# Reading an antibody interface on a HicA toxin

Our target is a HicA-family addiction module toxin from a candidate-phylum bacterium: MKPINAEKLIKILRKHGFIVSRQKGSHMIWKNLATNTIVPVPLHGKSKPIPIGTLLAIIKQSKISKEEFKP

Our starting binder is an antibody Fv: VH: EVQLLESGGGVVQPGGSLRLSCAASGFTFSDDTMNWVRQAPGRGLEWVSAIDGVSGRSYYADSVKGRFTISRDNSKNTLYLQMNSLRAEDTAVYYCAKGSLLESGGLYGNTIGYWGQGTLVTVSS VL: DIVMTQSPLSLPVTPGEPASISCRSSQSLSKSGEYERLDWYLQKPGQSPQLLIYLVSKRASGVPDRFSGSGSGTDFTLKISRVEAEDVGVYYCMQLQQYPYTFGQGTRLEIK

A model of the two together, with the target as the first chain:
């Protein structure tokens, strides 16, 4: 899995119907209004790569196909 | 600059059909939820429908469910509204509307930040 | 469905004076610390609607600071600290907390 930055992650979540529902500390809590799926996302900088462990957890929690996150 | 241009409005009899189009430019079209909002002459705004960027999910006001179908063609940067079984109460100006703000990077949800000029649909005998 | 109710529906104002518009939702928009998705729009005569305020209190780009939004739960307010002639039009609140999205009936602001 190649690293992606926060900007790309945000676009993927947005394309799939997620919005930011609230902030919890340094995390934005994303929610899909149709499915009520919740994804906590730590955002520290647009261009910084998301750590791979964090990215895999986000993909799993989002229930978006892993293929959407590949370059 | 975000631009949204509706077309396809006109006069139609009750029970008839129309298809509205909205040509979009100035942003990455597939990034955003797109909306239709209507306004009957002399009346207030009514949200009609929305469609997610790529998920295939669409949403409707109760007043149009089963009669209207929202769709998009991301390769043509075009939003559509297929309106069937039209009724007099569907007479309105129909606005194409973009569901996120460029200034917020889309972080604060599906706020409707940009509106087209509207296209008039008149349903009368 | 969440019903949004505005008052007043008609608001004549002398230029230079403040104006206040109320919007109430039939259900609380407050939920477990989530952002309240309440927007305000202005439709000037002969124009498409334009965004003024989002997330209760955030001004959209280019909106003068004489416009402010506040409130929570079921009660929300748009205030104009000093009304100018260019502020005439119909003001709508809108909830985007859940589908279907719904607008208030509108408040017509006029110069008297």
């Amino acid at each position: 899995m190649k690293p992606i930055n926060a900007e790309k992650l945000i676009k993927i979540l947005r394309k799939h119907g997620f919005i930011v529902s609230r902030q919890k500390g340094s995390h934005m809590i994303w929610k899909n209004l149709a499915t009520n799926t919740i994804v906590p996302v730590p955002l520290h900088g647009k261009s910084k790569p998301i750590p791979i462990g964090t990215l895999l957890a986000i993909i799993k929690q989002s229930k978006i196909s892993k293929e959407e996150f590949k370059p | 600059e975000v631009q949204l241009l509706e077309s396809g409005g006109g006069v139609v009899q009750p029970g008839g059909s129309l298809r509205l189009s909205c040509a979009a430019s100035g942003f990455t079209f597939s990034d955003d939820t797109m909306n239709w909002v209507r306004q009957a002459p002399g009346r207030g705004l009514e949200w009609v429908s929305a469609i997610d960027g790529v998920s295939g999910r669409s949403y409707y006001a109760d007043s149009v469910k089963g009669r209207f179908t929202i769709s998009r063609d991301n390769s043509k940067n075009t939003l559509y509204l297929q309106m069937n079984s039209l009724r007099a109460e569907d007479t309105a100006v129909y606005y194409c509307a973009k569901g996120s703000l460029l200034e917020s990077g889309g972080l604060y949800g599906n706020t409707i930040g940009y509106w087209g000029q509207g296209t008039l649909v008149t349903v009368s005998s | 469905d969440i019903v949004m109710t505005q008052s007043p529906l008609s608001l004549p104002v002398t230029p230079g004076e403040p104006a206040s518009i109320s919007c109430r939702s039939s259900q609380s928009l407050s939920k477990s610390g989530e952002y309240e998705r309440l927007d305000w729009y202005l439709q000037k005569p002969g124009q498409s609607p334009q965004l003024l305020i989002y997330l209760v209190s955030k001004r959209a780009s280019g909106v003068p600071d004489r416009f402010s939004g506040s409130g929570s739960g079921t009660d929300f307010t748009l205030k104009i600290s000093r009304v100018e002639a260019e502020d005439v039009g119909v003001y709508y609140c809108m909830q985007l907390q859940q589908y279907p999205y719904t607008f208030g009936q509108g408040t017509r602001l006029e110069i008297k």

Binder residues carry HC or LC, for heavy or light chain, and are numbered sequentially along each chain. Residues without a prefix belong to the target.

The site spans a helix carrying R14, K15 and H16, a strand from I19 to Q23, and a loop around L33. At the start, the HC meets the helix and the LC lies along the strand. Every structure and binding effect here is computed rather than measured, and may be mistaken. We compare each variant with the reference, the best design so far.

## 1. LC 35 and 37

With Y to F at LC position 35 and R to N at LC position 37, predicted binding weakens sharply. In the reference, LC Y35 lies against V20, S21 and R22, while LC R37 rests on I19 and hydrogen-bonds to the V20 backbone. The shorter asparagine may not reach, but the variant has no reliable pose to check.

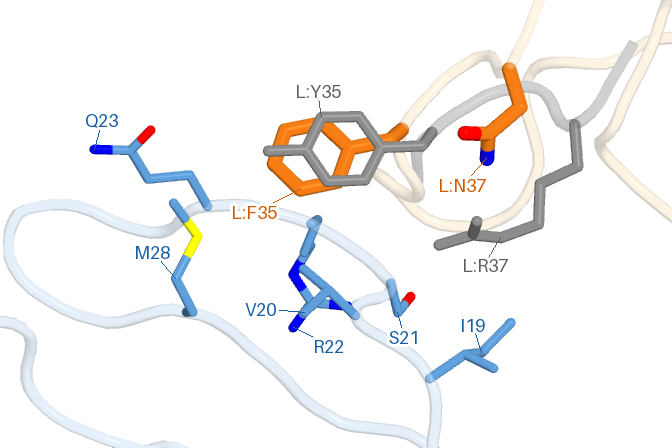
LC Y to F at 35 and R to N at 37 near I19 to Q23, with old side chains gray, new ones orange and target residues blue. Only one of the repeated predictions is pictured each time, with dashes for its possible hydrogen bonds; the description keeps to bonds found in a majority of the models.

## 2. HC 30 and 32

The variant with S to D at HC position 30 and D to S at HC position 32 is dropped, predicted to bind far worse. HC S30 only grazes K15, but HC D32 forms a salt bridge with R14 that serine cannot make. With no dependable pose, the cause stays uncertain.

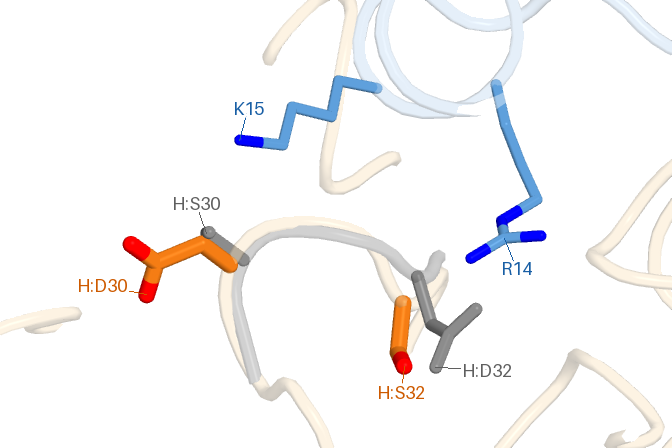
HC S to D at 30 and D to S at 32, overlaid on the reference pose near R14 and K15.

## 3. HC 30 and LC 35

Where we make S to N at HC position 30 and Y to R at LC position 35, predicted affinity falls steeply. No convincing complex emerges. Perhaps losing the flat ring and putting a positive charge near R22 unsettles the strand contact.

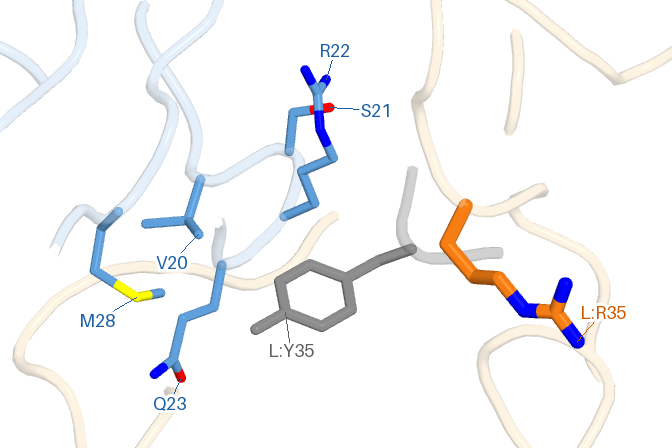
LC Y to R at 35, near V20, S21 and R22.

## 4. HC 30 and LC 34

According to the prediction, S to D at HC position 30 and E to L at LC position 34 make the binder much worse at holding the target. LC E34 touches S21 and pairs with the target's K31. Leucine forfeits that charge pairing, a plausible cost, though the new pose is unresolved.

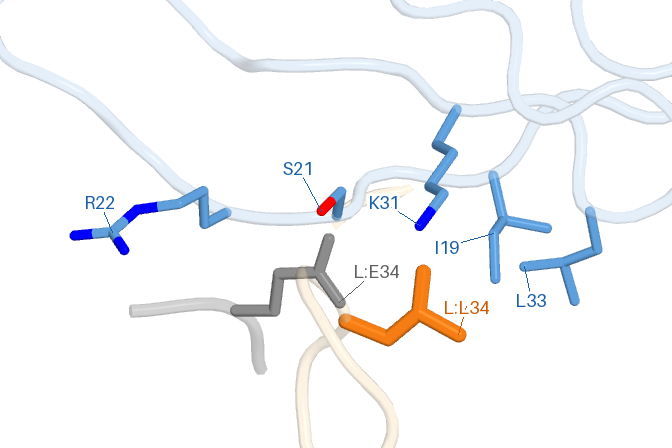
LC E to L at 34, near target S21 and K31.

## 5. HC 53 and 107

With G to D at HC position 53 and L to I at HC position 107, predicted binding weakens. HC D53 touches K15 but loses the backbone hydrogen bond glycine made there. HC L107 sat against I10, V20 and W30, whereas isoleucine just brushes Q23. HC L101 now meets W30 and HC G106 bonds to Q23, but HC K98 approaches the like-charged R14, and LC R37 loses its bond to V20.

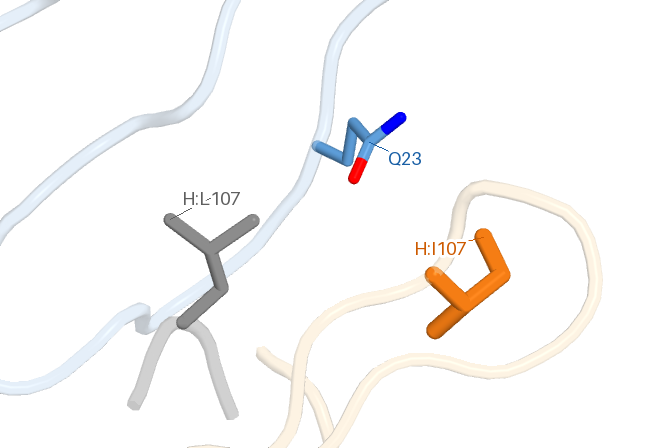
HC L to I at 107 near Q23, with the old binder overlaid on the new pose.

## 6. HC 55 and 107, LC 31

The variant with S to N at HC position 55, L to K at HC position 107 and K to I at LC position 31 is dropped, with far weaker predicted binding. It removes a like-charge pairing with the target's K31, but also alters the residue against H16 and puts a charge where leucine had hydrophobic neighbors. Lacking a trustworthy pose, we cannot separate these effects.

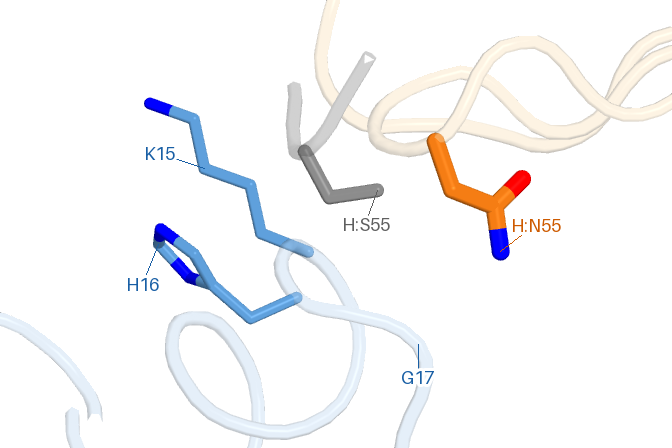
HC S to N at 55, near K15, H16 and G17.

## 7. HC 55 and LC 35

Where we make S to T at HC position 55 and Y to F at LC position 35, predicted affinity drops a long way. Both look mild, adding a methyl beside H16 and removing a hydroxyl by the strand. The pose is too uncertain for contacts to explain the loss.

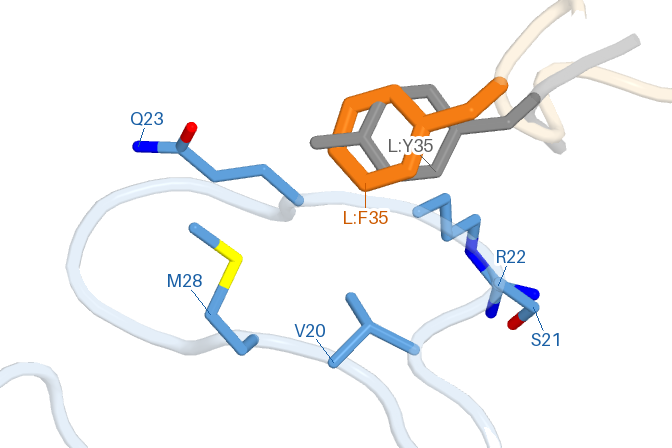
LC Y to F at 35, near V20, S21 and R22.

## 8. HC 31 and LC 35

According to the prediction, D to E at HC position 31 and Y to F at LC position 35 make the binder much better at holding the target. This becomes the reference.

HC D31 formed salt bridges with R14 and K15 and a backbone hydrogen bond to R14. The longer glutamate keeps the R14 bridge and lies against K11 and K15. LC F35 retains tyrosine's packing and its backbone bond with S21, and HC N110 gains contact with I19. Since phenylalanine works here, its earlier failures may reflect the accompanying replacements.

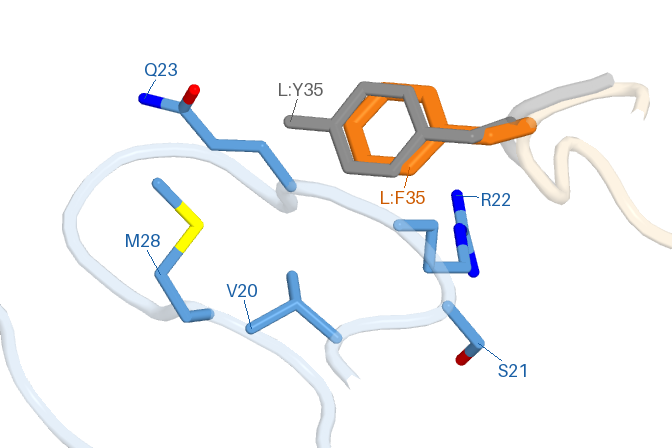
LC Y to F at 35, alongside V20 through Q23.

## 9. HC 30 and LC 101

With S to Y at HC position 30 and Y to F at LC position 101, predicted binding weakens greatly. Either ring at LC 101 touches L33. HC Y30 now leans on K15 while HC E31 loses its packing there, so the bulky newcomer may be crowding its neighbor.

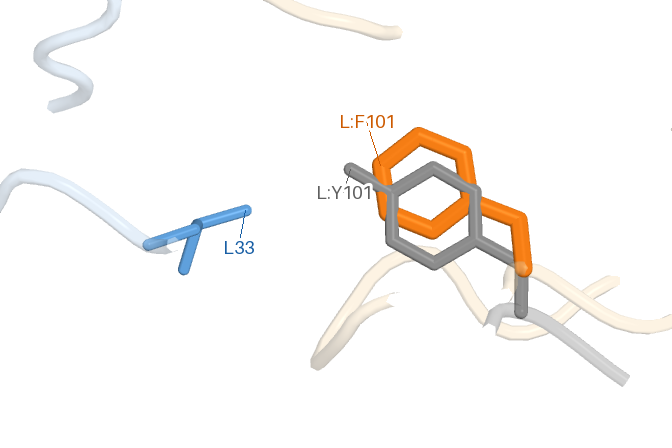
LC Y to F at 101, near L33.

## 10. HC 52, 56 and 107

The variant with D to E at HC position 52, G to T at HC position 56 and L to I at HC position 107 is predicted to bind better, and becomes the reference.

HC D52 only skimmed K15 through G17. Glutamate, a carbon longer, settles on G17 and hydrogen-bonds to N32. HC L107 had come to merely graze V20, and isoleucine packs against V20 and M28. HC 56 makes no lasting contact either way. Elsewhere, HC R57 bonds to the H16 backbone and LC Y99 reaches A34, though LC K31 again nears the target's K31. No single replacement can claim the gain.

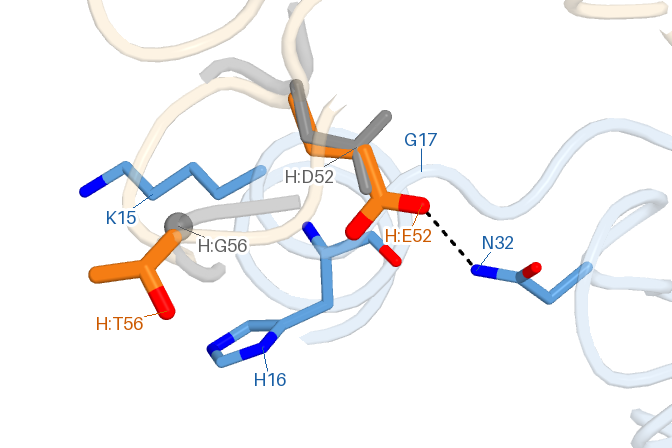
HC D to E at 52 and G to T at 56, near H16, G17 and N32.

## 11. LC 37 and 99

Where we make R to H at LC position 37 and Y to D at LC position 99, predicted affinity plunges. Histidine still touches I19 but loses the bond to the V20 backbone. Aspartate gives up tyrosine's contact with L33 and A34, probably because a small charged group suits that nonpolar patch poorly.

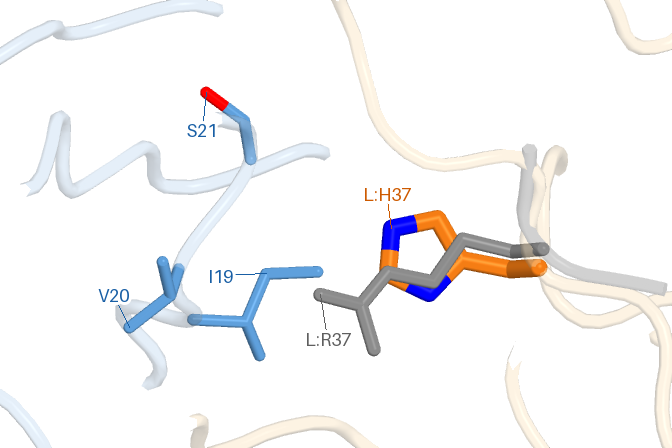
LC R to H at 37, near I19 and V20.

## 12. HC 53 and LC 37

According to the prediction, G to D at HC position 53 and R to K at LC position 37 leave the binder far worse at holding the target. Both original residues hydrogen-bond to target backbone, at K15 and V20 respectively. No credible pose emerges, but the pattern suggests that glycine's compactness or arginine's shape matters.

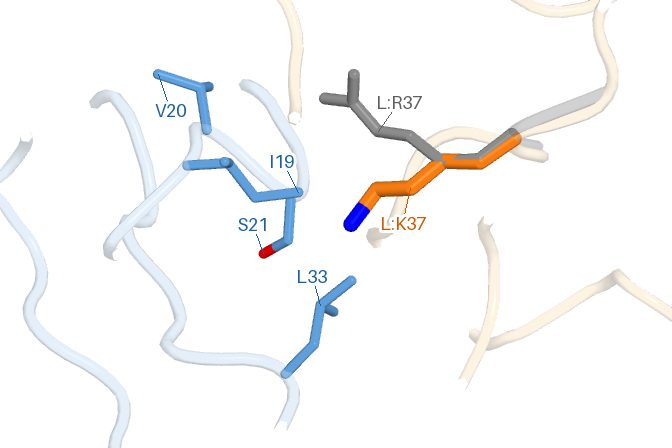
LC R to K at 37, overlaid on the reference pose near I19 and V20.

## 13. LC 34 and 96

With E to L at LC position 34 and L to F at LC position 96, predicted binding weakens severely. LC L96 scarcely meets L33, while LC E34 supplies the salt bridge to the target's K31. The pose is again unreliable, but a repeated setback with leucine at LC 34 points toward that bridge.

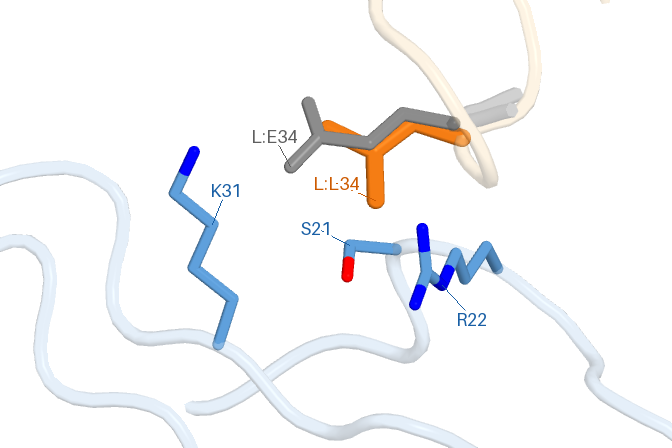
LC E to L at 34, overlaid on the reference pose near target S21 and K31.

## 14. HC 30 and 32

The variant with S to E at HC position 30 and D to Q at HC position 32 shows no real predicted gain or loss, so the reference stays. HC Q32 gives up the R14 salt bridge, while HC E30 packs against K15 and forms a bridge there. One may compensate for the other.

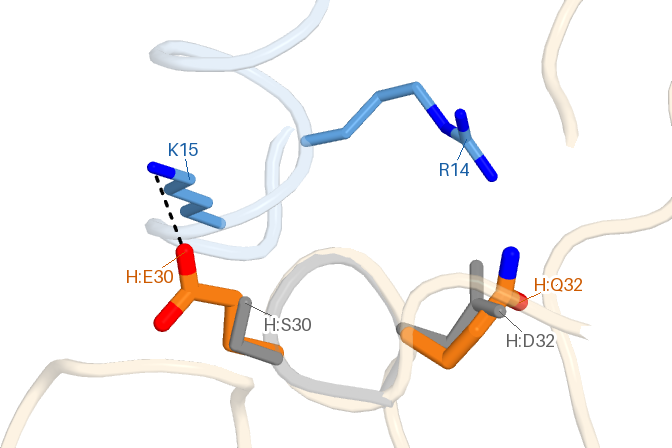
HC S to E at 30 and D to Q at 32, near R14 and K15.

## 15. HC 58 and LC 35

Where we make S to A at HC position 58 and F to Y at LC position 35, predicted affinity is roughly preserved, and we keep the reference. HC 58 has no stable contact before or after. Tyrosine reproduces phenylalanine's strand contacts, suggesting that the ring matters more than the hydroxyl.

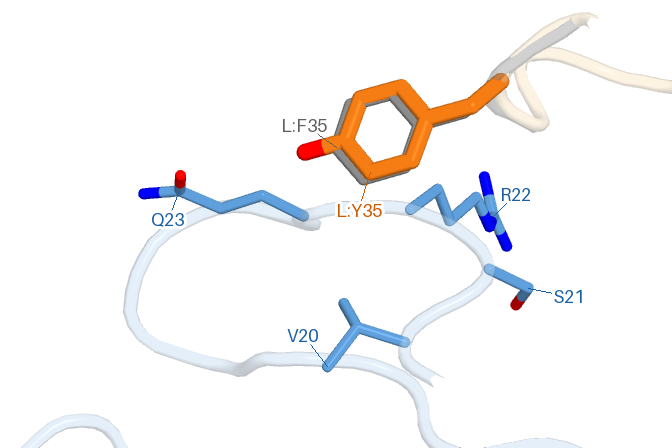
LC F to Y at 35, alongside V20 through Q23.

## 16. HC 54 and LC 101

According to the prediction, V to G at HC position 54 and Y to F at LC position 101 make the binder little better or worse, leaving the reference unchanged. Glycine keeps the backbone bond with K15 but loses valine's packing on K15 and H16. LC F101 sits more firmly on L33, perhaps offsetting this. HC E31 trades packing on K15 for a backbone bond, and HC R57 releases H16.

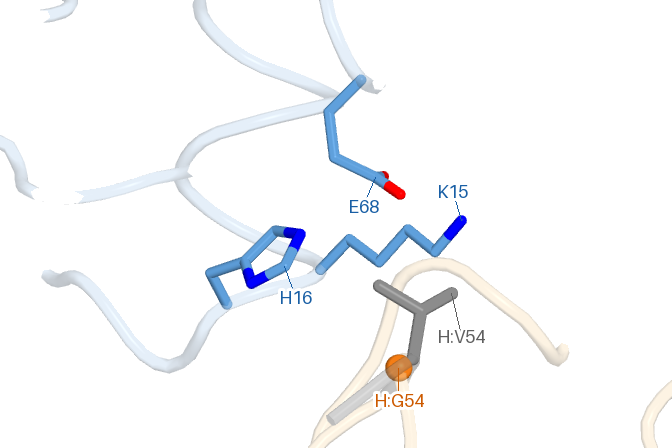
HC V to G at 54, near K15 and H16.

## 17. HC 57 and 99

With R to Y at HC position 57 and G to L at HC position 99, predicted binding improves, and both are kept. HC R57 touched T35 and bonded to the H16 backbone. Tyrosine loses that bond but covers A34 and T35, which may suit a broad ring. HC L99 lightly meets I19, where glycine had no steady contact.

The surroundings shift too. HC L101 gains R14 and W30, while HC Y108 leaves R14 and V20. HC E31 exchanges its R14 salt bridge for a backbone bond with K15. We cannot assign the gain to either replacement.

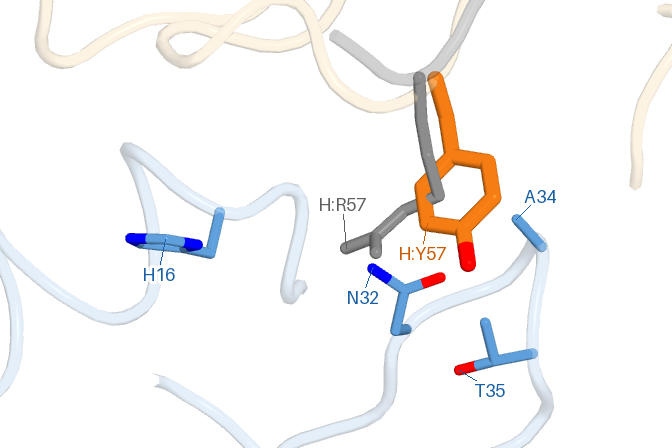
HC R to Y at 57, near H16, A34 and T35.

## What this target wants

That variant is the best overall, with a confidently modelled interface and far better predicted binding than the start. It carries HC E31, HC E52, HC T56, HC Y57, HC L99, HC I107 and LC F35.

Its sequence is: VH: EVQLLESGGGVVQPGGSLRLSCAASGFTFSEDTMNWVRQAPGRGLEWVSAIEGVSTYSYYADSVKGRFTISRDNSKNTLYLQMNSLRAEDTAVYYCAKLSLLESGGIYGNTIGYWGQGTLVTVSS VL: DIVMTQSPLSLPVTPGEPASISCRSSQSLSKSGEFERLDWYLQKPGQSPQLLIYLVSKRASGVPDRFSGSGSGTDFTLKISRVEAEDVGVYYCMQLQQYPYTFGQGTRLEIK

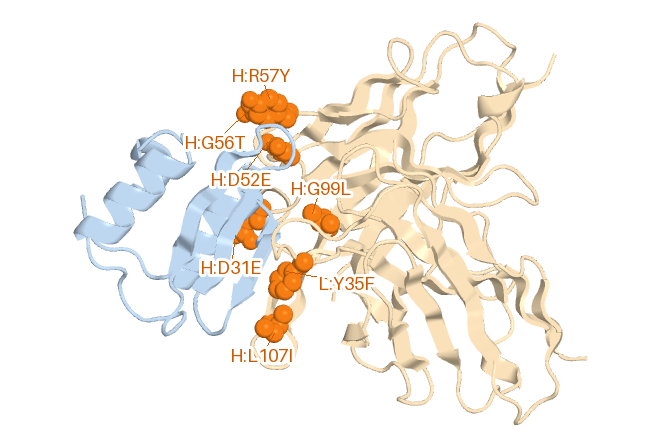
The final complex, with the target pale blue, the binder pale orange and side chains changed from the start as orange spheres.

At the basic helix, the predictions favor acidic side chains, with HC E31 against K11 and HC D32 paired with R14. They favor glycine at HC 53 for its backbone bond to K15, and glutamate at HC 52 to reach N32.

Along the strand, they favor phenylalanine or tyrosine at LC 35, arginine at LC 37 against I19, and glutamate at LC 34 opposite the target's K31. Hydrophobic HC L101 and HC I107 end up against W30 and Q23 respectively, while tyrosines at HC 57, HC 59, LC 99 and LC 101 cover L33 through T35.

The predictions discourage bulk at HC 30, aspartate at HC 53, substitutes for HC S55 or LC R37, leucine at LC 34, and charge at HC 107, LC 35 or LC 99. Because replacements always came in combination, these preferences remain inferences.